# An antibody Fv against an ArsR family regulator

The surface this antibody covers is largely helical, with acidic side chains, a tryptophan and exposed glycine backbone, bordered by arginines. It belongs to an ArsR family transcriptional regulator from Halobacteriales.

Target sequence: MSEITLRLSGEDGTETRTLNPEEASLVCRPTTIELLRTIAREDPSSIRETARLVDRDVRQVHDNLWTLGGEGLVEFERDGRSRRPVVDYDEIELEIGL

Starting Fv: VH: QVQLVQSGAEVKKPGASVKVSCKASGYTFTSYYIHWVRQAPGQGLEWIGYINTSSGYTYYNQKFKNRVTMTRDTSTSTAYMELSRLRSEDTAVYYCARKKMPILEPNGELDIWGQGTTLTVSS VL: DIQMTQSPSSLSASVGDRVTITCKASQSEDYELSRYLNWYQQKPGKAPKLLIYAASTLQSGVPSRFSGSGSGTDFTLTISPVQAEDFATYYCQQYVLNELTFGAGTKLELK

Structure prediction before any mutation:
């Protein structure tokens, strides 16, 4: 059966998962890529700060981050009374079998 | 018809492990996550964690992280939850429930539940 | 560290009554989390059944006598008029930071 393979690579090694086409689509969205890069590079302290850094509506960014969190692409840590998004990998590889 | 059917009741001694199954039918198994929730006698609902049935990614309530393992078999459309080092406080009904993919619904509503599996842990 | 407080823990009502059950979150994180608030009904010996999601949207097949409202940290489930089949336990549930949190439940009993 054709599979879509996601590899997340960082200091702690590589994590491999199988995705369905909807999940692969999510990973490849420009808005997803921008959020992941911003979080990895800027280390924002909150969801509101993340929205400011990408210059987007806080509600939309909140929903985007919840979706990414549910898929295990973003984690959340407490920072005072806020939750800050965290990305623990440096590189994403996507392999699509035909 | 959409349904989740769980394995039968279990009786275990303290220190043992249990593995509960949850077989999905009537829908595409990998299009929904499976969450596990338990309910001790006379108590409320307690969330244990979820598995992404497509990717195999799991996320556990911190309370259970060191004792629970969730797996799935996509060829049989079945999710599993294993709880180890059982103690009397683990006596409860264990439910599986499905959640739409976060892409489709970012909310965490659980629209279809299994019938529950009763676990009794006693000496 | 989200906690859901339901009140009352139990109440009695007659068929035809209007009943209100409340659910309060211990805190609202970055901004409004009401869109992640759901309500369930559970009868003895049965699995919970989804009634309302996103604070106010009725699940398919749920009678319109059930309604939900609220924002911020305070949410309500209203049943009006109460029917014989509505005597059950009701739970609120929130989805926050990949975690589900349930309220302790409110038991609705026949007066």
């Amino acid at each position: 059966m054709s599979e879509i393979t996601l590899r997340l690579s960082g200091e702690d090694g590589t994590e491999t998962r199988t995705l369905n086409p909807e999940e692969a689509s999510l990973v490849c969205r420009p808005t997803t890529i921008e959020l992941l890069r911003t979080i990895a590079r800027e280390d924002p302290s909150s969801i509101r700060e993340t929205a400011r850094l990408v210059d987007r509506d806080v509600r939309q960014v909140h929903d985007n981050l919840w979706t990414l969190g549910g898929e295990g692409l973003v984690e959340f840590e407490r920072d005072g009374r806020s939750r800050r998004p965290v990305v623990d990998y440096d590189e994403i590889e996507l392999e699509i079998g035909l | 018809q959409v349904q989740l059917v769980q394995s039968g009741a279990e009786v275990k001694k303290p220190g043992a492990s249990v593995k509960v199954s949850c077989k999905a039918s009537g829908y595409t198994f990998t299009s929904y996550y499976i969450h596990w929730v338990r309910q001790a006698p006379g108590q409320g609902l307690e969330w244990i964690g979820y598995i992404n049935t497509s990717s195999g990614y799991t996320y556990y309530n911190q309370k259970f992280k060191n004792r629970v393992t969730m797996t799935r078999d996509t060829s049989t459309s079945t999710a599993y939850m294993e709880l180890s080092r059982l103690r009397s406080e683990d006596t409860a009904v264990y439910y599986c429930a499905r959640k739409k993919m976060p892409i489709l619904e970012p909310n965490g509503e659980l629209d279809i539940w299994g019938q529950g599996t009763t676990l009794t842990v006693s000496s | 560290d989200i906690q859901m407080t339901q009140s009352p823990s139990s109440l009695s009502a007659s068929v035809g009554d209007r009943v209100t059950i409340t659910c309060k979150a211990s805190q609202s994180e970055d901004y409004e989390l009401s869109r992640y608030l759901n309500w369930y009904q559970q009868k003895p010996g049965k699995a919970p059944k989804l009634l309302i999601y996103a604070a106010s949207t009725l699940q398919s097949g749920v009678p319109s006598r059930f309604s939900g409202s609220g924002s911020g940290t305070d949410f309500t489930l209203t049943i009006s008029p109460v029917q014989a089949e509505d005597f059950a336990t009701y739970y609120c549930q929130q989805y926050v930071l990949n975690e589900l949190t349930f309220g302790a439940g409110t038991k609705l009993e026949l007066k």

All structures and binding outcomes here come from computation rather than measurement. Binder residues carry VH or VL, target residues have no chain label, and numbering runs sequentially along each chain. Each variant is built on and compared with the template, the best design so far.

## VH Y50L+S54Y + VL L97I

Q: What happens when CDR-H2 trades one tyrosine for another and a CDR-L3 leucine becomes isoleucine?

A: Binding is predicted to weaken. VH Y54 lies against T18, L19 and N20, but VH L50 loses the hydrogen bond to the G70 backbone. VL I97 keeps W66 and F76 while exchanging R83 for G69. The new packing apparently fails to repay the losses.

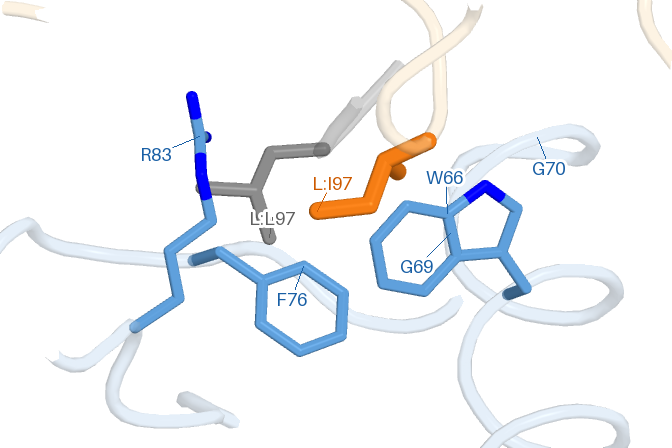
VL L97I near W66, F76 and R83, with the old side chain gray, the new one orange and target residues blue. Throughout, dashed lines are the polar contacts of just the one model drawn; the discussion ignores those that don't recur across predictions.

## VH G108S + VL V96D

Q: What do a serine in CDR-H3 and an aspartate in CDR-L3 do?

A: They are predicted to strengthen binding, and both enter the template. VL V96 only grazes W66, whereas aspartate forms salt bridges with R78 and R83. Charge pairing is the likely explanation, since VH 108 makes no stable contact before or after, but neither edit is tested alone.

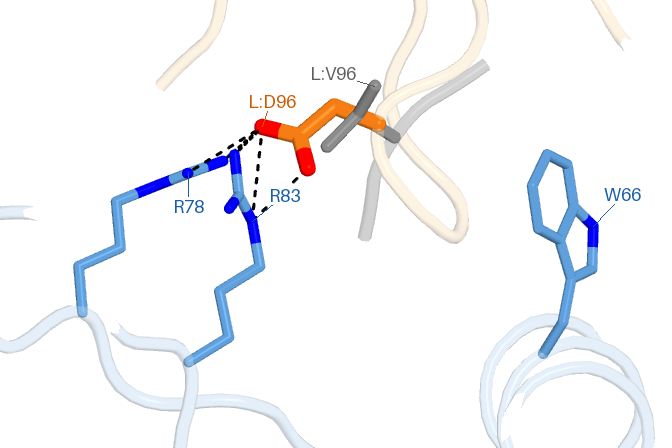
VL V96D with W66, R78 and R83.

## VH Y57E + VL L97V

Q: What about an acid in CDR-H2 and a shorter side chain in CDR-L3?

A: Predicted binding weakens sharply. In the template, VH Y57 rests on R17, E71 and G72, and VL L97 on I47, H62, W66, F76 and R83. Glutamate might repel E71 and valine might fall short, but the variant cannot be placed reliably, so both ideas are conjecture.

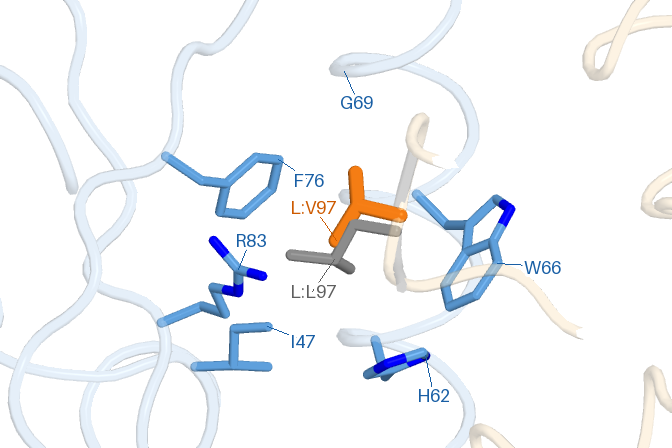
VL L97V among I47, H62, W66, F76 and R83.

## VH M101I + VL E32D+S34Y

Q: How does a branched residue in CDR-H3 fare alongside a shorter acid and an added ring in CDR-L1?

A: This variant is predicted to weaken binding. VH I101 gives up methionine's contact with E23, and VL D32 loses the salt bridge to R59, perhaps for lack of reach. VL Y34 merely brushes H62 and D63, while the bridge from VL R35 to D63 disappears.

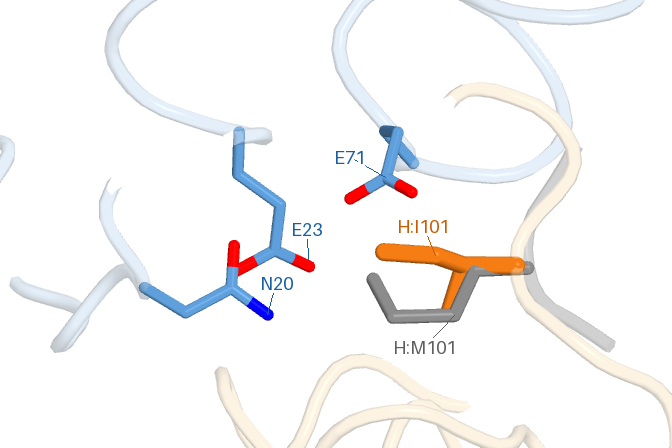
VH M101I beside N20, E23 and E71.

## VH Y33L+M101R + VL D96V

Q: Suppose CDR-H1 loses a ring, CDR-H3 gains an arginine and VL 96 reverts to valine?

A: Weaker binding is predicted. VH R101 pairs with E23 and E71, but VH L33 loses tyrosine's hydrogen bonds to E71 and the G70 backbone. VL V96 holds R83 only through a backbone hydrogen bond, without the salt bridges. Either loss could outweigh the new charge pairing.

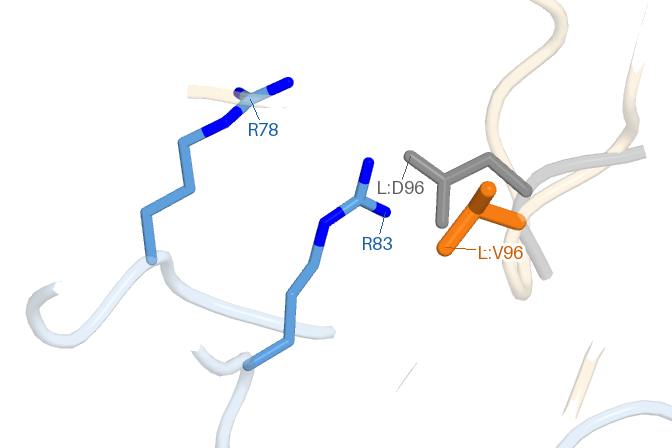
VL D96V with R78 and R83.

## VH S55L+M101T+I103Y

Q: What follows from leucine in CDR-H2 with threonine and tyrosine in CDR-H3?

A: The combination is predicted to weaken binding greatly. VH L55 moves from R17 to L19, E23 and E71, and VH T101 loses touch with the target. VH Y103 hydrogen-bonds to N20 and meets E23, abandoning isoleucine's place against E22 and L26. CDR-H3 seems to settle differently, though no single edit can be blamed.

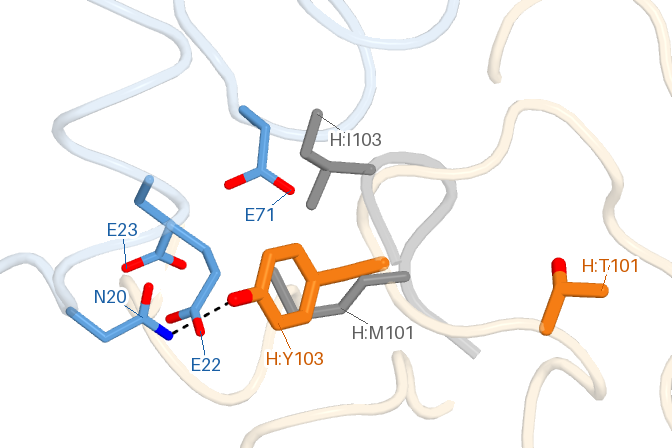
VH I103Y+M101T near N20, E22, E23 and E71, with the old binder overlaid on the new pose.

## VL Y36I

Q: What if one CDR-L1 tyrosine becomes isoleucine?

A: Predicted binding is about unchanged, and the template stays. The hydrogen bond to D63 goes while packing against W66 remains, suggesting that this bond is dispensable.

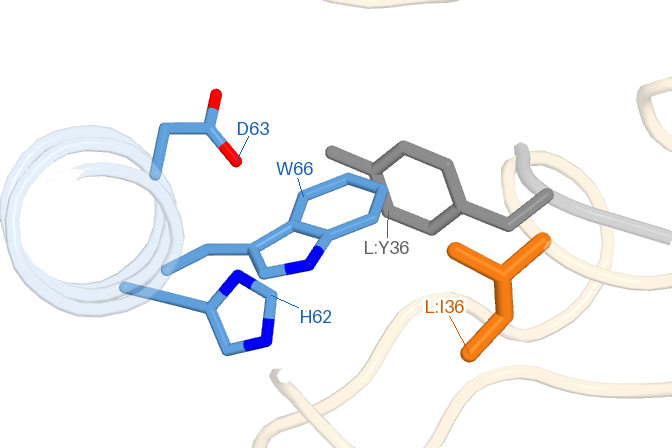
VL Y36I beside H62, D63 and W66.

## VH L104D

Q: How does an acid compare with leucine in CDR-H3?

A: It is predicted to strengthen binding and is carried forward. Leucine lies against E22, whereas aspartate forms a salt bridge with R29. Backbone hydrogen bonds also appear from VH T30 to N20, VH P102 to T67 and VH I103 to R29, although VL D96 lets go of R78. This lone edit earns the credit, probably through charge pairing and a resettled interface.

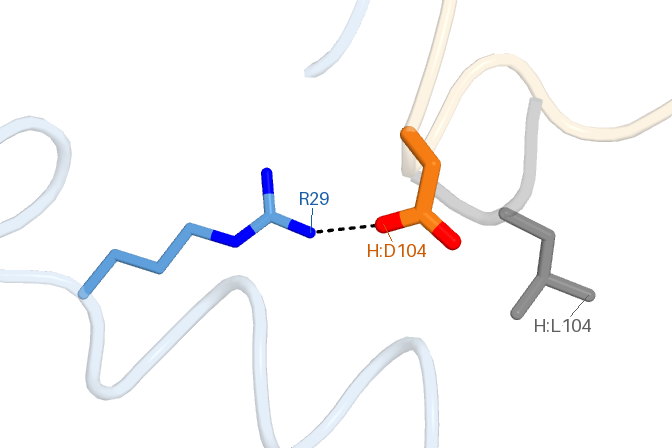
VH L104D with R29, the old binder overlaid on the new pose.

## VH Y50T + VL E29Q+Y36H

Q: What comes of replacing tyrosines in CDR-H2 and CDR-L1 while neutralizing a CDR-L1 acid?

A: Modelled binding holds roughly level, and the edits are not kept. VH T50 loses G70, but VH Y59 now rests there, possibly compensating. VL H36 preserves the D63 hydrogen bond and W66 packing, while VL Q29 only skims R48, its backbone hydrogen bond gone.

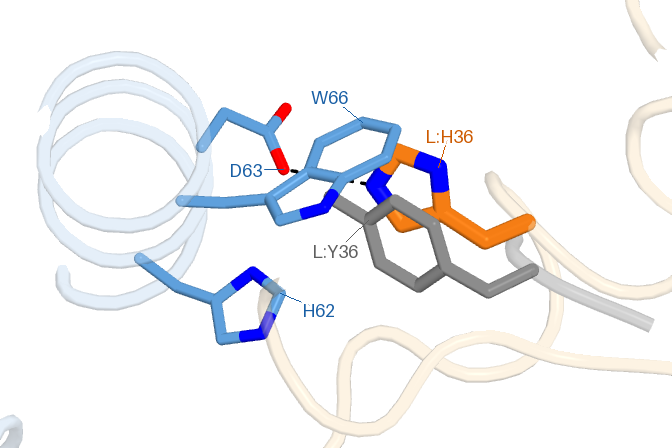
VL Y36H beside H62, D63 and W66.

## VH S55N+I103L

Q: Where do asparagine in CDR-H2 and leucine in CDR-H3 leave the design?

A: About where it was in predicted binding, so the template stands. VH N55 keeps R17 and adds hydrogen bonds to the side chain and backbone of E71. VH L103 gains E23 but loses L26 and the backbone bond to R29. Gains and losses may cancel.

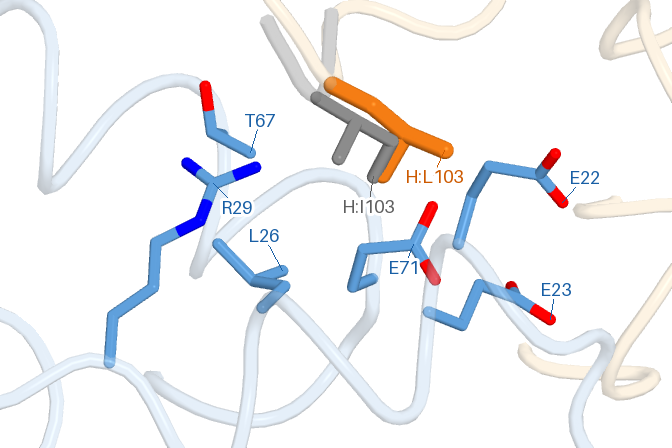
VH I103L among E22, E23, L26, R29 and E71.

## VH Y50S+Y57N + VL L97F

Q: What if CDR-H2 sheds two rings and CDR-L3 acquires one?

A: Binding is predicted to weaken severely. The edits alter the template's contacts at G70, G72 and the patch around W66 and F76. Phenylalanine may crowd that patch, but no dependable bound structure emerges to explain the result.

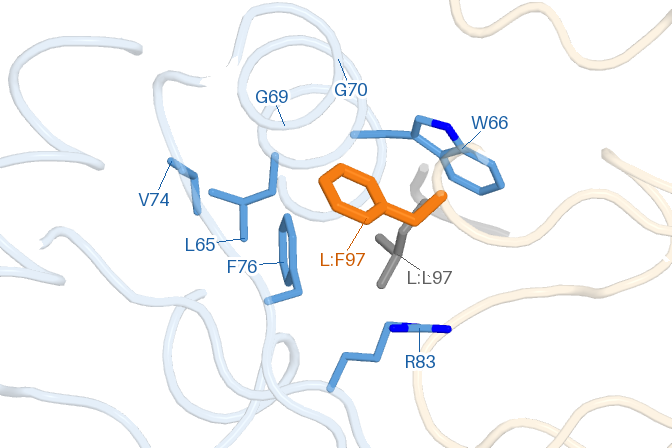
VL L97F near L65, W66, V74, F76 and R83.

## VL D30L+Y31M+E99P

Q: How do nonpolar replacements in CDR-L1 and CDR-L3 fare?

A: They are predicted to weaken binding substantially. VL L30 loses the salt bridge to R48, and VL M31 leaves H62 and W66. VL P99 lacks even glutamate's faint contact with R78 and R83. Removing acids beside arginines plausibly hurts, and proline may also reshape its loop.

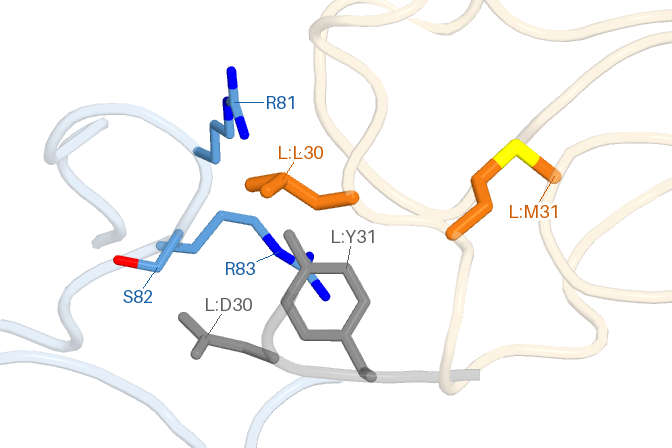
VL D30L+Y31M near R81, S82 and R83, with the old binder overlaid on the new pose.

## VH Y33M+S55F+Y57F

Q: What happens when three hydroxyl groups leave CDR-H1 and CDR-H2?

A: The prediction is weaker binding. VH F55 spreads over R17, L19, E23 and E71, and VH F57 covers E71 and G72. However, VH M33 loses the hydrogen bonds to G70 and E71, and VH Y50 also releases G70. Extra packing seems a poor substitute for this polar network.

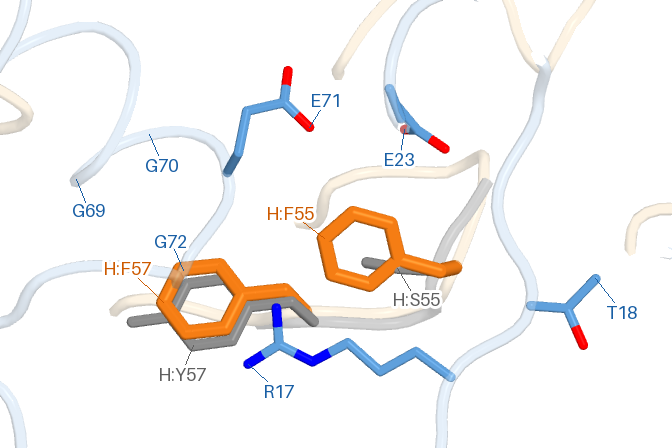
VH Y57F+S55F near R17, E23, E71 and G72.

## VH S55N+K99Q+N107T

Q: How does the CDR-H2 asparagine do with glutamine and threonine in CDR-H3?

A: Together they are predicted to strengthen binding, and all join the template. VH N55 again hydrogen-bonds to E71, while VH T107 gains a backbone hydrogen bond to W66. VH 99 stays out of stable contact, though it loses a positive charge. Each edit's share is unresolved.

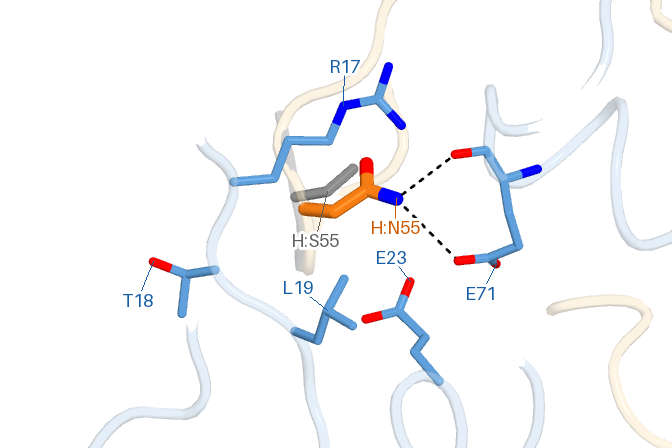
VH S55N beside R17, E23 and E71.

## VH N55S+M101R

Q: What if VH 55 returns to serine as CDR-H3 takes an arginine?

A: The pair is predicted to weaken binding. VH R101 again forms salt bridges with E23 and E71, but VH S55 loses the hydrogen bonds to E71. Bonds from VH N52 to E23, and from VH T30 and VH S54 to N20, also vanish. Arginine may disturb its neighbours, or the reversion may be the main cost.

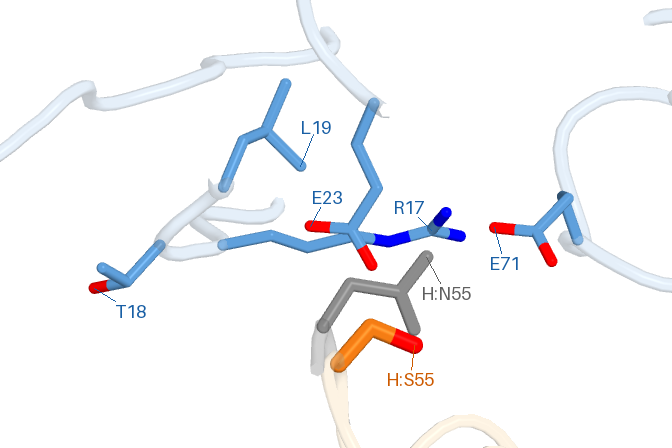
VH N55S beside R17, E23 and E71.

## VH M101I+D104L + VL N98S

Q: What do branched hydrophobic residues in CDR-H3 and a serine in CDR-L3 bring?

A: Binding is expected to weaken. VH L104 forfeits the R29 salt bridge, and VH I101 leaves E23. VL S98 still bonds to the G69 backbone but no longer to G70. The lost aspartate is a likely contributor, given its earlier effect alone.

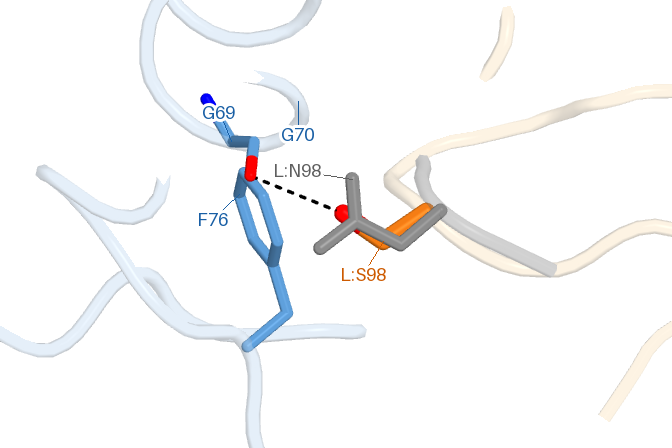
VL N98S with G69, G70 and F76.

## The resulting design

The best design carries VH S55N+K99Q+L104D+N107T+G108S + VL V96D. It is predicted to bind far more strongly than the starting Fv, with a confidently modelled interface.

Final Fv: VH: QVQLVQSGAEVKKPGASVKVSCKASGYTFTSYYIHWVRQAPGQGLEWIGYINTSNGYTYYNQKFKNRVTMTRDTSTSTAYMELSRLRSEDTAVYYCARQKMPIDEPTSELDIWGQGTTLTVSS VL: DIQMTQSPSSLSASVGDRVTITCKASQSEDYELSRYLNWYQQKPGKAPKLLIYAASTLQSGVPSRFSGSGSGTDFTLTISPVQAEDFATYYCQQYDLNELTFGAGTKLELK

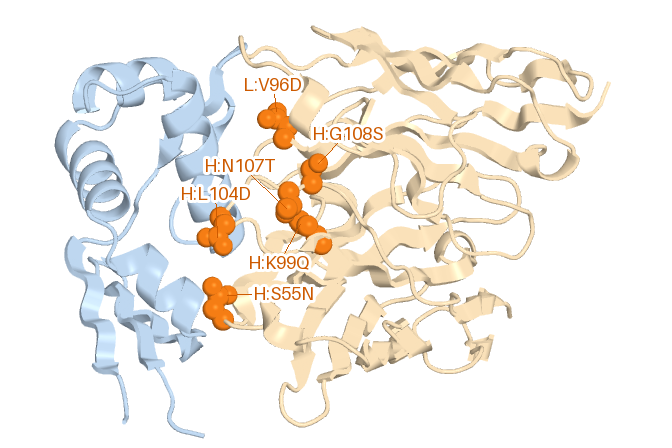
The whole final complex, with the target pale blue, the binder pale orange and side chains that differ from the start as orange spheres.

## What this target wants from a binder

The predictions favor acids facing the bordering arginines. Aspartate at VH 104, opposite R29, has the clearest support, followed by aspartate at VL 96, opposite R83.

Around G69, G70 and E71, they favor hydrogen-bond donors: tyrosine at VH 33 and asparagine at VH 52, VH 55 and VL 98. For packing, they favor leucine at VL 97 against W66 and F76, tyrosine at VH 57 over G72, and methionine at VH 101 beside E23. Every variant replacing one of these packing residues fares worse, although always with other edits present. VL 36 is more tolerant, accepting isoleucine or histidine while staying against W66.

The predictions argue against stripping acids from the VL loops and against trading the hydrogen bonds at G70 and E71 for hydrophobic bulk. Even a new salt bridge, as with arginine at VH 101, has to be weighed against the contacts lost around it.